# Mutational analysis of a nanobody designed against a DUF192 domain

The target is a DUF192 domain-containing protein from unclassified Nitrospirota.

Target sequence: MRSEAPKIYNVTLLCDTPDLRTKGLQGFRQLEQDEAALFVFERTGPVSFWMGSVTFPIDIIFIGPDSKVGRVYPFCKPASLDVYPSIGSVKWVIETAAGSGISVGDSVKFSSELGARSAE

Starting nanobody (VHH) binder, numbered sequentially along the chain: QVQLQESGGGLVQAGGSLRLSCAASGSISSFLLTGWYRQAPGKQRELLASITRSGRTDYADSVKDRFTISRDNAKNTVYLQINSLKPEDTAVYYCNSASGSRSEIPEQYWGQGTQVTVSS

The predicted pose of the binder on its target:
């Protein structure tokens, strides 16, 4: 248990296939403060994200197989060529509305309310 | 295989306007993001404006209200209208188009550049 209150998100977009990961938030107009897109990778490894098809600012949060946040990019600029590489191996990526306050080292718990569909 | 060609640069008096064109050899509807950049001698290349496939635009603070990006899919061309030009706008102007999965490094294509020179 951390000193900070847990942050709970409803997964409004689950990207657990190659086609879904390719599109991500393409076509979305916004995310509410309690909403997230969840990317699930079948195999762990480094990944890079970019914002070319996303039209509103977001936080991009990289989560390792240990369920800990390994990298956070806050306030990612929409409609941008900026590339956001992970540090180390990633199992999940969460995208939220900008300004989430999520920090490296935070633990992440997946449930039916969070939309977790891990193959393991 | 995809090539970008800028045109429309030249010498212009301060306060004047130019319309820059970025023509693609293939369909620009396949690109998720196209941007206009400039680079003055001795300076780093800077992003000026971008436009997504859906038509959403974004501008650097330094040029918003003076520059307008637009696209014409039938002509496979992205335009940058540059108004109220100042001597500090003198630079080589480049276009870049990018495509690819949200979770991969995008493929990028750059034009050769077009010179804009603003005299006082």
């Amino acid at each position: 248990m951390r000193s900070e209150a847990p942050k709970i998100y409803n997964v409004t977009l689950l990207c657990d296939t190659p086609d879904l990961r390719t599109k991500g938030l393409q076509g979305f107009r916004q995310l509410e403060q309690d909403e997230a897109a969840l990317f699930v990778f079948e195999r762990t490894g480094p990944v890079s994200f970019w914002m070319g098809s996303v039209t509103f600012p977001i936080d991009i949060i990289f989560i390792g197989p240990d369920s800990k946040v390994g990298r956070v990019y806050p306030f990612c600029k929409p409609a941008s060529l900026d590339v956001y590489p992970s540090i180390g191996s990633v199992k999940w990526v969460i995208e939220t509305a900008a300004g989430s306050g999520i920090s490296v080292g935070d633990s992440v718990k997946f449930s039916s309310e969070l939309g977790a569909r891990s193959a393991e | 295989q995809v090539q970008l060609q800028e045109s429309g640069g030249g010498l212009v008096q301060a306060g004047g306007s130019l319309r820059l064109s970025c023509a693609a050899s293939g369909s620009i509807s396949s690109f998720l993001l196209t941007g206009w950049y400039r680079q003055a001698p001795g300076k780093q290349r800077e992003l000026l404006a971008s436009i997504t496939r859906s038509g959403r635009t974004d501008y650097a603070d330094s040029v918003k209200d003076r520059f307008t990006i637009s696209r014409d899919n039938a002509k496979n061309t992205v335009y940058l209208q540059i108004n109220s030009l100042k001597p500090e706008d003198t630079a080589v102007y480049y276009c870049n188009s990018a495509s690819g999965s949200r979770s991969e490094i995008p493929e990028q294509y750059w034009g050769q550049g077009t010179q804009v020179t603003v005299s006082s």

All structures and binding outcomes described here come from computation, and none has been measured experimentally.

## 1. p.Arg53Gln + p.Ser103Gly

Relative to the starting design, this pair of mutations greatly reduces predicted binding. Beforehand, binder Arg53 in CDR2 only grazes target Gln26, while Ser103 in CDR3 rests against target Phe41 and Phe49. Glycine removes that side chain and may loosen the loop, but the variant cannot be placed reliably on the target, so the cause is uncertain.

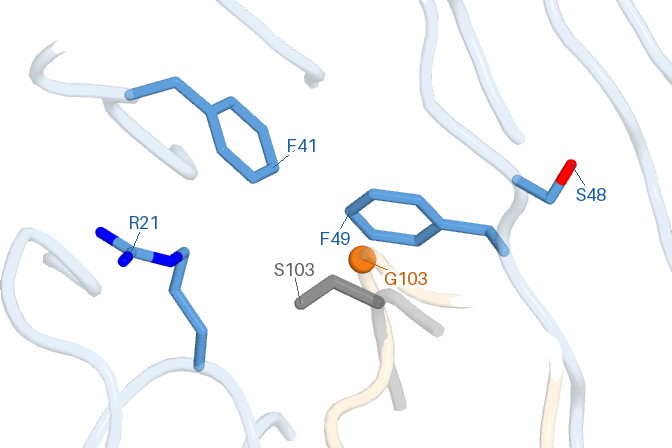
The p.Ser103Gly site, with the old side chain in gray, the new residue in orange and target Arg21, Phe41, Ser48 and Phe49 in blue. In every panel, a dashed line is a polar contact in that particular model; the text counts only contacts that most of the models share.

## 2. p.Arg56Phe

Computed binding goes up sharply with this CDR2 mutation, and the variant becomes the current lead. Binder Arg56 lies against target Thr55, whereas Phe56 keeps that contact and also reaches target Pro78 and Ala79. These target side chains offer small nonpolar surfaces, which probably suit a rigid aromatic ring better than a flexible, charged arginine.

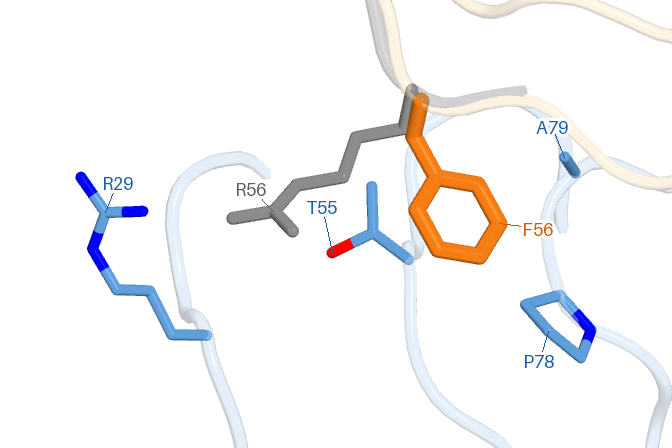
Binder p.Arg56Phe beside target Arg29, Thr55, Pro78 and Ala79.

## 3. p.Asp58Arg + p.Ser101Pro

Predicted binding is improved, and both mutations join the current lead. In CDR2, Asp58 forms a salt bridge with target Lys77. Arg58 gives this up and brings like charges together, but it lies along target Lys77 and Pro78 and hydrogen-bonds to the target backbone at Pro78 and Ala79.

In CDR3, Pro101 preserves the serine's contact with target Thr22 and its backbone hydrogen bond to target Trp50, and binder Gly100 gains a backbone bond to the same tryptophan. The new contacts may outweigh the repulsion, and proline may stiffen the loop, but the contributions cannot be separated.

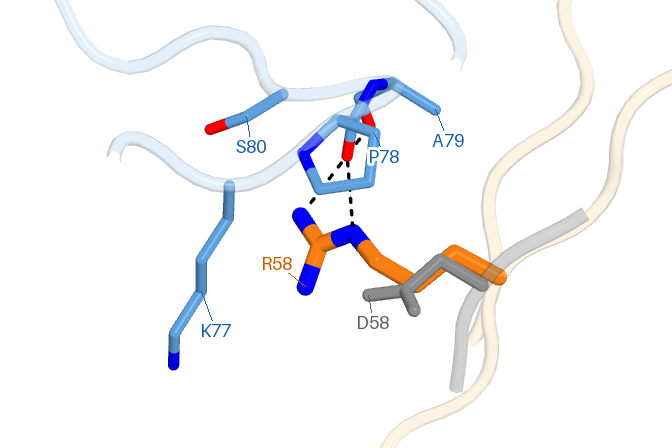
Binder p.Asp58Arg with target Lys77, Pro78, Ala79 and Ser80.

## 4. p.Leu33Asn

This CDR1 mutation is predicted to weaken binding and is not kept. Binder Leu33 nestles among target Trp50, Gly52, Ala79, Ser80 and Leu81. Asn33 hydrogen-bonds to the target backbone at Ala79 and Ser80 and still touches Leu81, but no longer meets Trp50 or Gly52. Other contacts shift too, with binder Arg58 and Gly100 losing their bonds to target Ala79 and Trp50, respectively. The new polar interactions apparently do not make up for the lost hydrophobic packing.

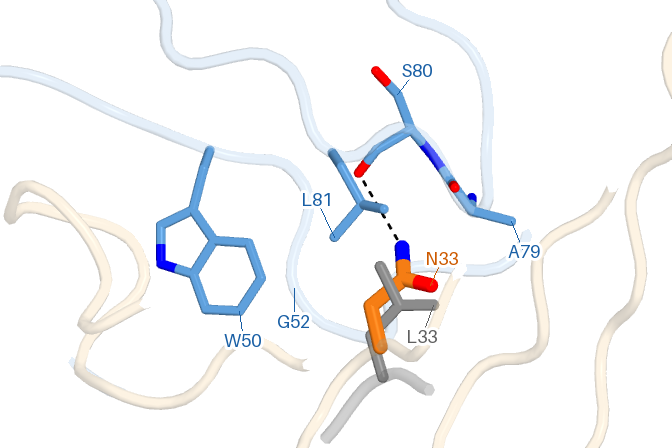
Binder p.Leu33Asn among target Trp50, Gly52, Ala79, Ser80 and Leu81.

## 5. p.Arg102Ser + p.Ile105Leu

The predicted effect of these CDR3 mutations is negative, so the current lead stands. Binder Arg102 pairs its backbone with those of target Thr22 and Trp50, leans on target Thr22 and Val54, and forms a salt bridge with target Glu95. Ser102 retains the backbone pairing and bonds to the backbone of target Arg21, but loses the packing and the salt bridge. The bond from binder Gly100 to target Trp50 also disappears.

Binder Leu105 settles against target Val83, which Ile105 only brushes. Loss of the arginine contacts is a plausible explanation, although neither mutation is tested alone.

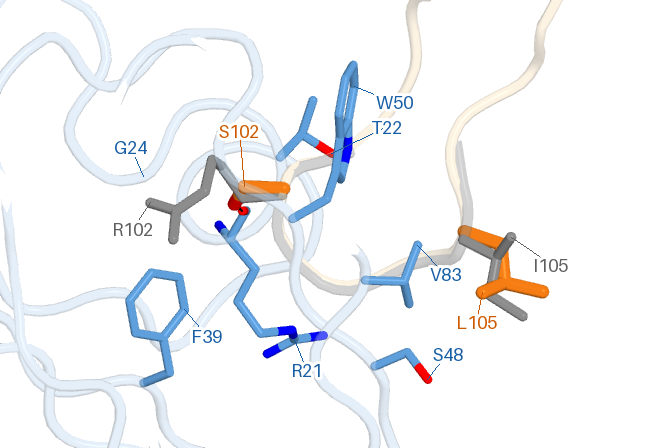
Binder p.Arg102Ser + p.Ile105Leu with target residues including Arg21, Thr22, Ser48, Trp50 and Val83.

## 6. p.Ser50Asp + p.Arg102Ser

Computed binding goes down steeply, and the variant is discarded. Binder Ser50 in CDR2 hydrogen-bonds to the backbone of target Ala79, whereas Asp50 makes only marginal contact there. Binder Ser102 again keeps its backbone pairing without the salt bridge to target Glu95. The drop is larger than in variant 5, which suggests an added cost from replacing a hydrogen-bonded hydroxyl with a carboxylate, though the two variants also differ at binder position 105.

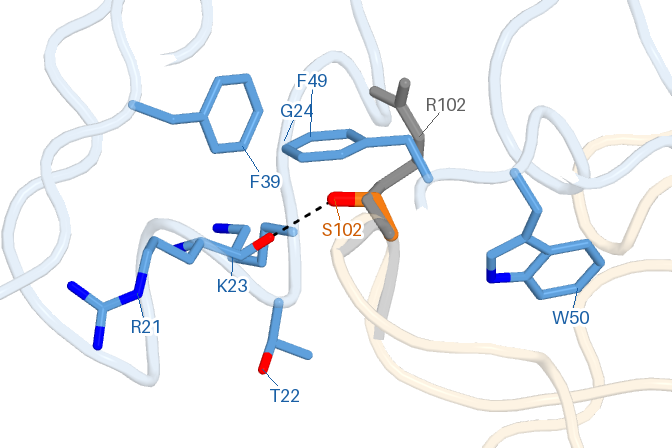
Binder p.Arg102Ser with target residues including Arg21, Thr22, Phe39, Phe49 and Trp50.

## 7. p.Leu32Tyr + p.Pro101Val

Predicted binding is greatly reduced, and neither mutation is retained. Tyr32 in CDR1 contacts target Trp50 and Ser53 just as leucine does, and Val101 in CDR3 reproduces the proline's interactions with target Thr22 and Trp50. Binder Arg102 exchanges its packing against target Thr22 for contact with Phe49. These modest differences do not explain so large a loss. The bulk of tyrosine or a less constrained CDR3 could contribute.

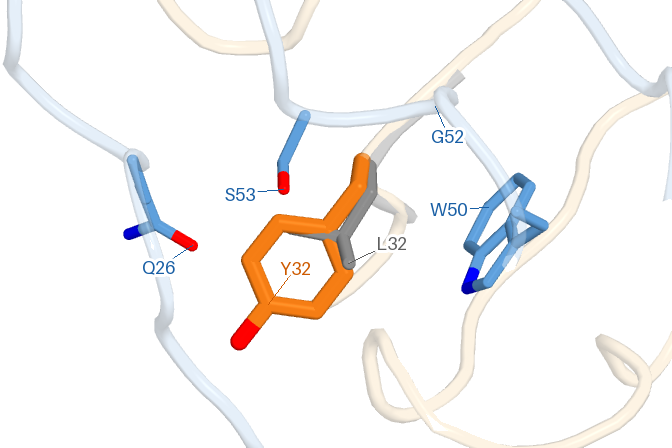
Binder p.Leu32Tyr near target Gln26, Trp50, Gly52 and Ser53.

## 8. p.Ser99Asp + p.Pro106Leu

Together, these CDR3 mutations have a strongly negative predicted effect and are dropped. Binder residue 99 only skims target Trp50, as either serine or aspartate. Binder Pro106, however, sits against target Trp50 and Val83, and Leu106 finds no stable contact in its place.

Although binder Ile105 now reaches target Trp50, binder Gly100 and Arg58 lose their bonds to target Trp50 and Ala79, respectively. The pattern suggests that the proline ring supplies both a packing surface and loop shape, though its role is not isolated.

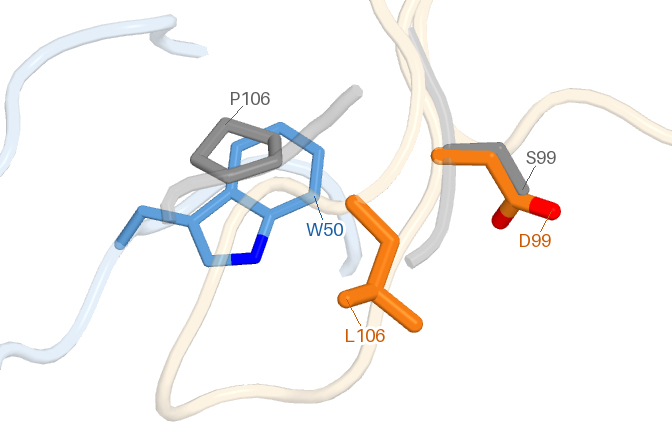
Binder p.Ser99Asp + p.Pro106Leu around target Trp50, with the earlier binder superimposed on the new pose.

## 9. p.Leu32Val

Predicted binding is essentially unchanged, and the current lead keeps leucine. Binder Val32 maintains the CDR1 contacts with target Trp50 and Ser53 and adds target Gly52, while binder Arg58 loses its bond to the backbone of target Ala79. A smaller aliphatic side chain thus appears adequate here, with no evident advantage.

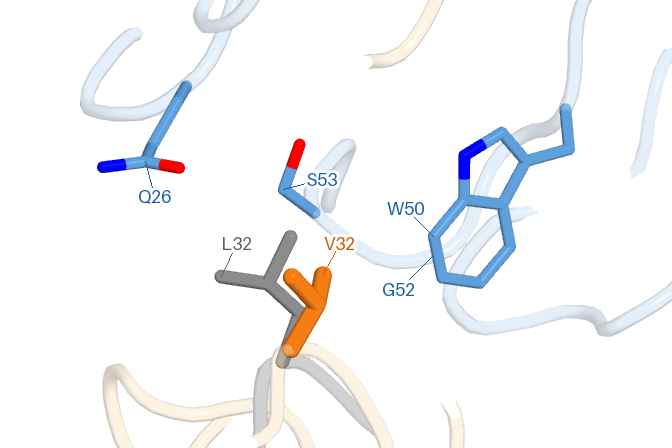
Binder p.Leu32Val near target Gln26, Trp50, Gly52 and Ser53.

## 10. p.Ser99Asn + p.Ser103Asn

This CDR3 pair is predicted to strengthen binding, and the variant becomes the current lead. Binder Asn99 remains at the fringe of target Trp50, and binder Asn103 rests against target Phe41 and Phe49, as the serine does. The larger amide may cover these aromatic rings more fully, but the unchanged contact partners neither explain the gain nor show which mutation provides it.

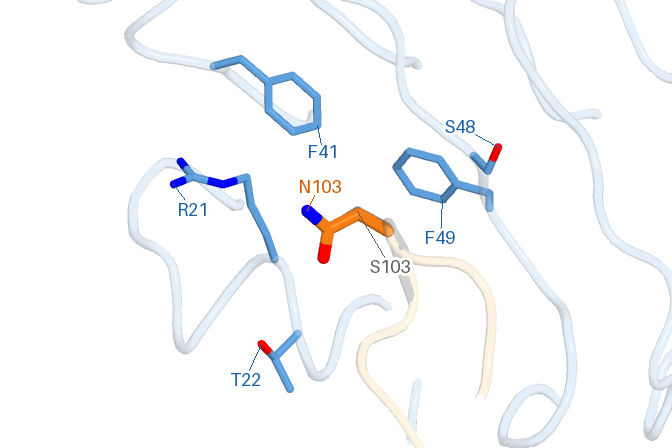
Binder p.Ser103Asn with target Arg21, Thr22, Phe41, Ser48 and Phe49.

## 11. p.Ser50Val + p.Pro101Asp

Computed binding goes down, and the pair is not carried forward. Binder Val50 touches target Ala79 but has no hydroxyl to bond with its backbone. Binder Asp101 keeps the proline's contacts and adds a hydrogen bond to target Thr22, while binder Arg58 stops packing against target Pro78. The added bond seems insufficient to offset the losses in CDR2, the removal of proline's rigidity, or both.

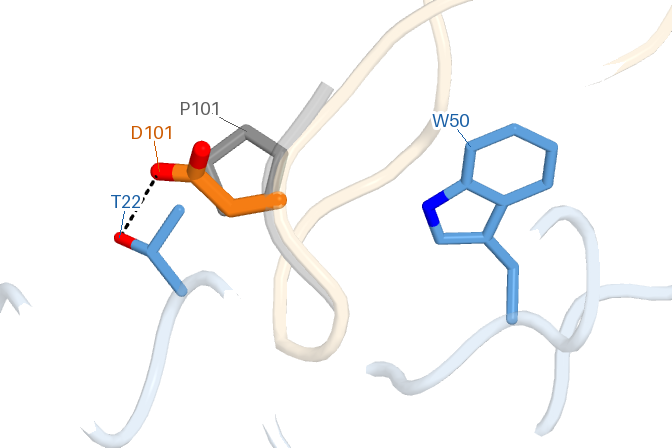
Binder p.Pro101Asp with target Thr22 and Trp50.

## 12. p.Arg58Glu + p.Pro106Tyr

These mutations are predicted to weaken binding severely and are rejected. In the current lead, Arg58 runs along target Lys77 and Pro78 and bonds to the latter's backbone, while binder Pro106 meets target Trp50 and Val83. Glutamate could in principle pair with the lysine, but no dependable model of the complex emerges, so the new contacts are unknown. As in variant 8, a large loss accompanies replacement of Pro106, again alongside another mutation.

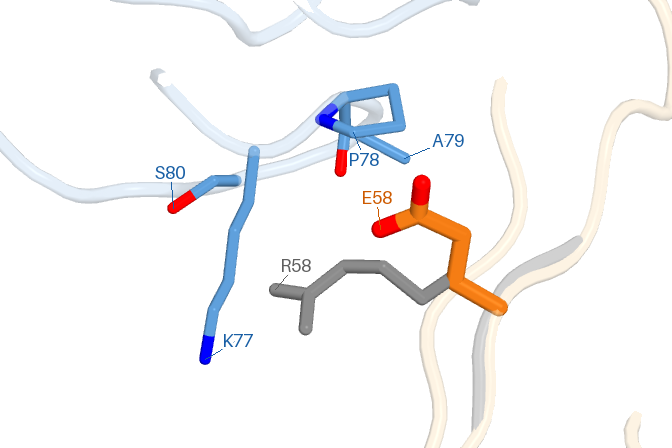
Binder p.Arg58Glu near target Lys77, Pro78, Ala79 and Ser80, with the variant superimposed on the earlier design's pose.

## 13. p.Leu32Asp

The predicted effect is roughly neutral, leaving the current lead in place. Binder Asp32 stays against target Trp50 but gives up the leucine's contact with target Ser53. Tolerance of a charged residue suggests that this CDR1 position depends much less on hydrophobicity than its neighbor, Leu33.

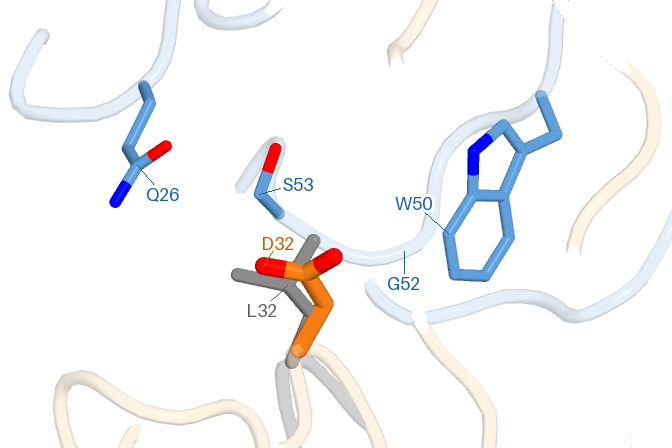
Binder p.Leu32Asp near target Gln26, Trp50, Gly52 and Ser53.

## 14. p.Leu32Asp + p.Asn99Ile

Computed binding stays about level, and neither mutation is adopted. Binder Asp32 again retains target Trp50 and loses Ser53. Ile99 in CDR3, like the asparagine, makes only glancing contact with target Trp50. Comparison with variant 13 indicates that a hydrophobic side chain at binder position 99 changes little, presumably because it hardly engages the target.

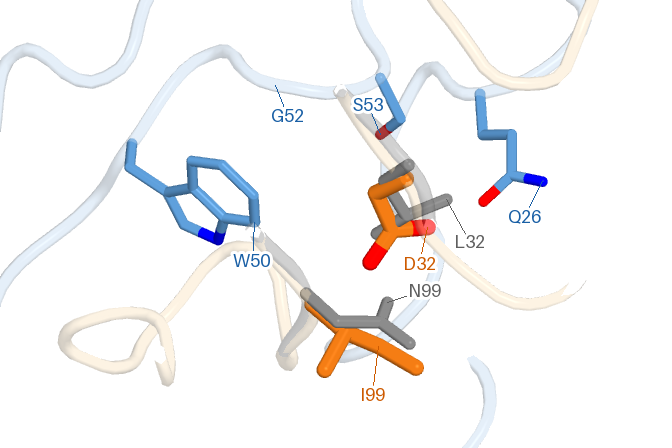
Binder p.Leu32Asp + p.Asn99Ile with target Gln26, Trp50, Gly52 and Ser53.

## 15. p.Ser50Gly + p.Ala98Gln

A large reduction in predicted binding rules out this pair. In the current lead, Ser50 bonds to the backbone of target Ala79, and Ala98 in CDR3 fits against target Trp50. Glycine removes the hydroxyl, and glutamine may be too long for the space beside the tryptophan. Both explanations are tentative because the variant's position on the target is poorly defined.

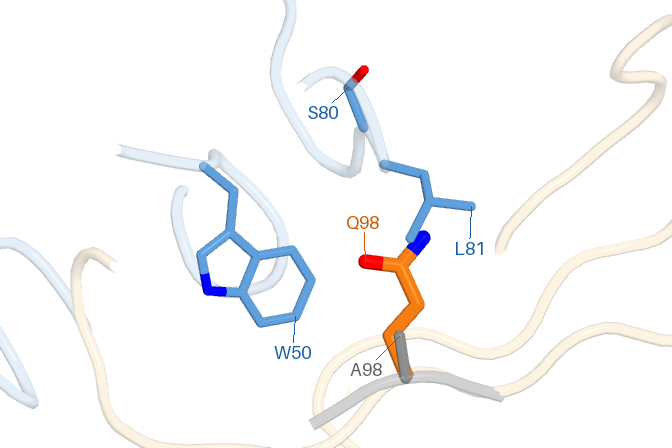
Binder p.Ala98Gln near target Trp50, Ser80 and Leu81, with the variant superimposed on the earlier design's pose.

## 16. p.Ser50Thr + p.Asn99Asp

Predicted binding is about unchanged, and the current lead is retained. Binder Thr50 preserves the hydrogen bond to the backbone of target Ala79, and binder Asp99 remains peripheral to target Trp50. Among the replacements for binder Ser50, only threonine keeps a hydroxyl, and only its variant avoids a predicted loss. This supports a role for the bond, although every replacement comes with a second mutation.

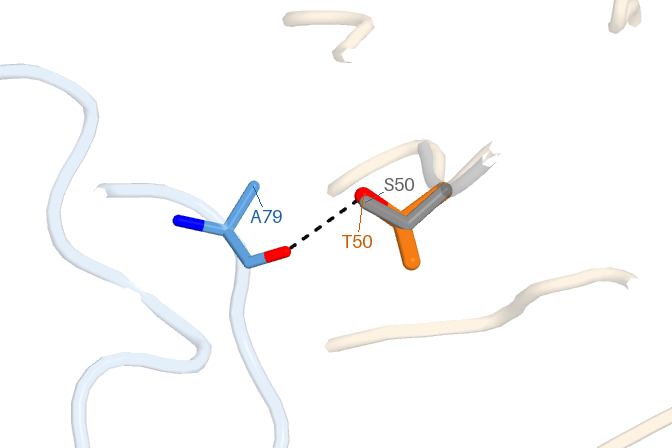
Binder p.Ser50Thr beside target Ala79.

## Final design and target preferences

Variant 10 is the best design overall, with predicted binding greatly improved over the start and a confidently modelled interface. It carries p.Arg56Phe + p.Asp58Arg + p.Ser99Asn + p.Ser101Pro + p.Ser103Asn.

Final sequence: QVQLQESGGGLVQAGGSLRLSCAASGSISSFLLTGWYRQAPGKQRELLASITRSGFTRYADSVKDRFTISRDNAKNTVYLQINSLKPEDTAVYYCNSANGPRNEIPEQYWGQGTQVTVSS

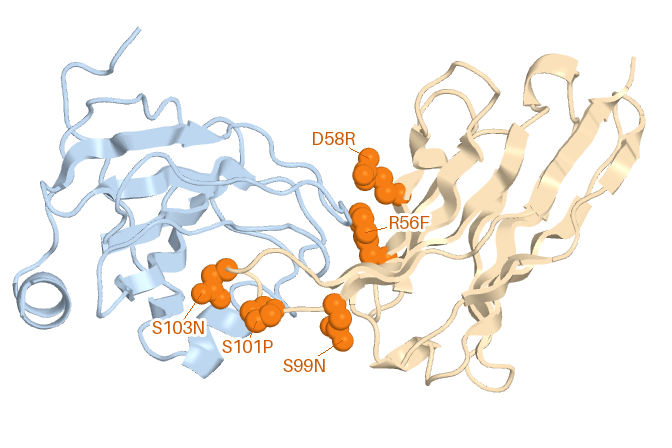
The whole final complex, with the target in pale blue, the binder in pale orange and side chains that differ from the start as orange spheres.

Along the target loop from Lys77 to Leu81, the predictions favor nonpolar packing combined with hydrogen bonds to the backbone. The clearest evidence, from single mutations, supports an aromatic ring at binder position 56 and hydrophobic leucine at 33. Paired mutations suggest a small hydroxyl side chain at binder position 50 and allow arginine at 58 despite the nearby target lysine.

Around target Trp50 and Thr22, the favored CDR3 has a small Ala98, prolines at 101 and 106, and Arg102 reaching target Glu95. Binder Asn103 lies against target Phe41 and Phe49, and binder Glu104 pairs its backbone with target Ser48. These preferences are less certain, since they rest on paired mutations or modelled contacts alone. Binder position 99 is permissive, and position 32 accepts leucine, valine or aspartate.

The predictions disfavor polar asparagine at binder position 33 and, more tentatively, loss of the hydroxyl at 50, serine in place of Arg102, glycine at 103, bulkier residues at 32 or 98, and replacement of either CDR3 proline.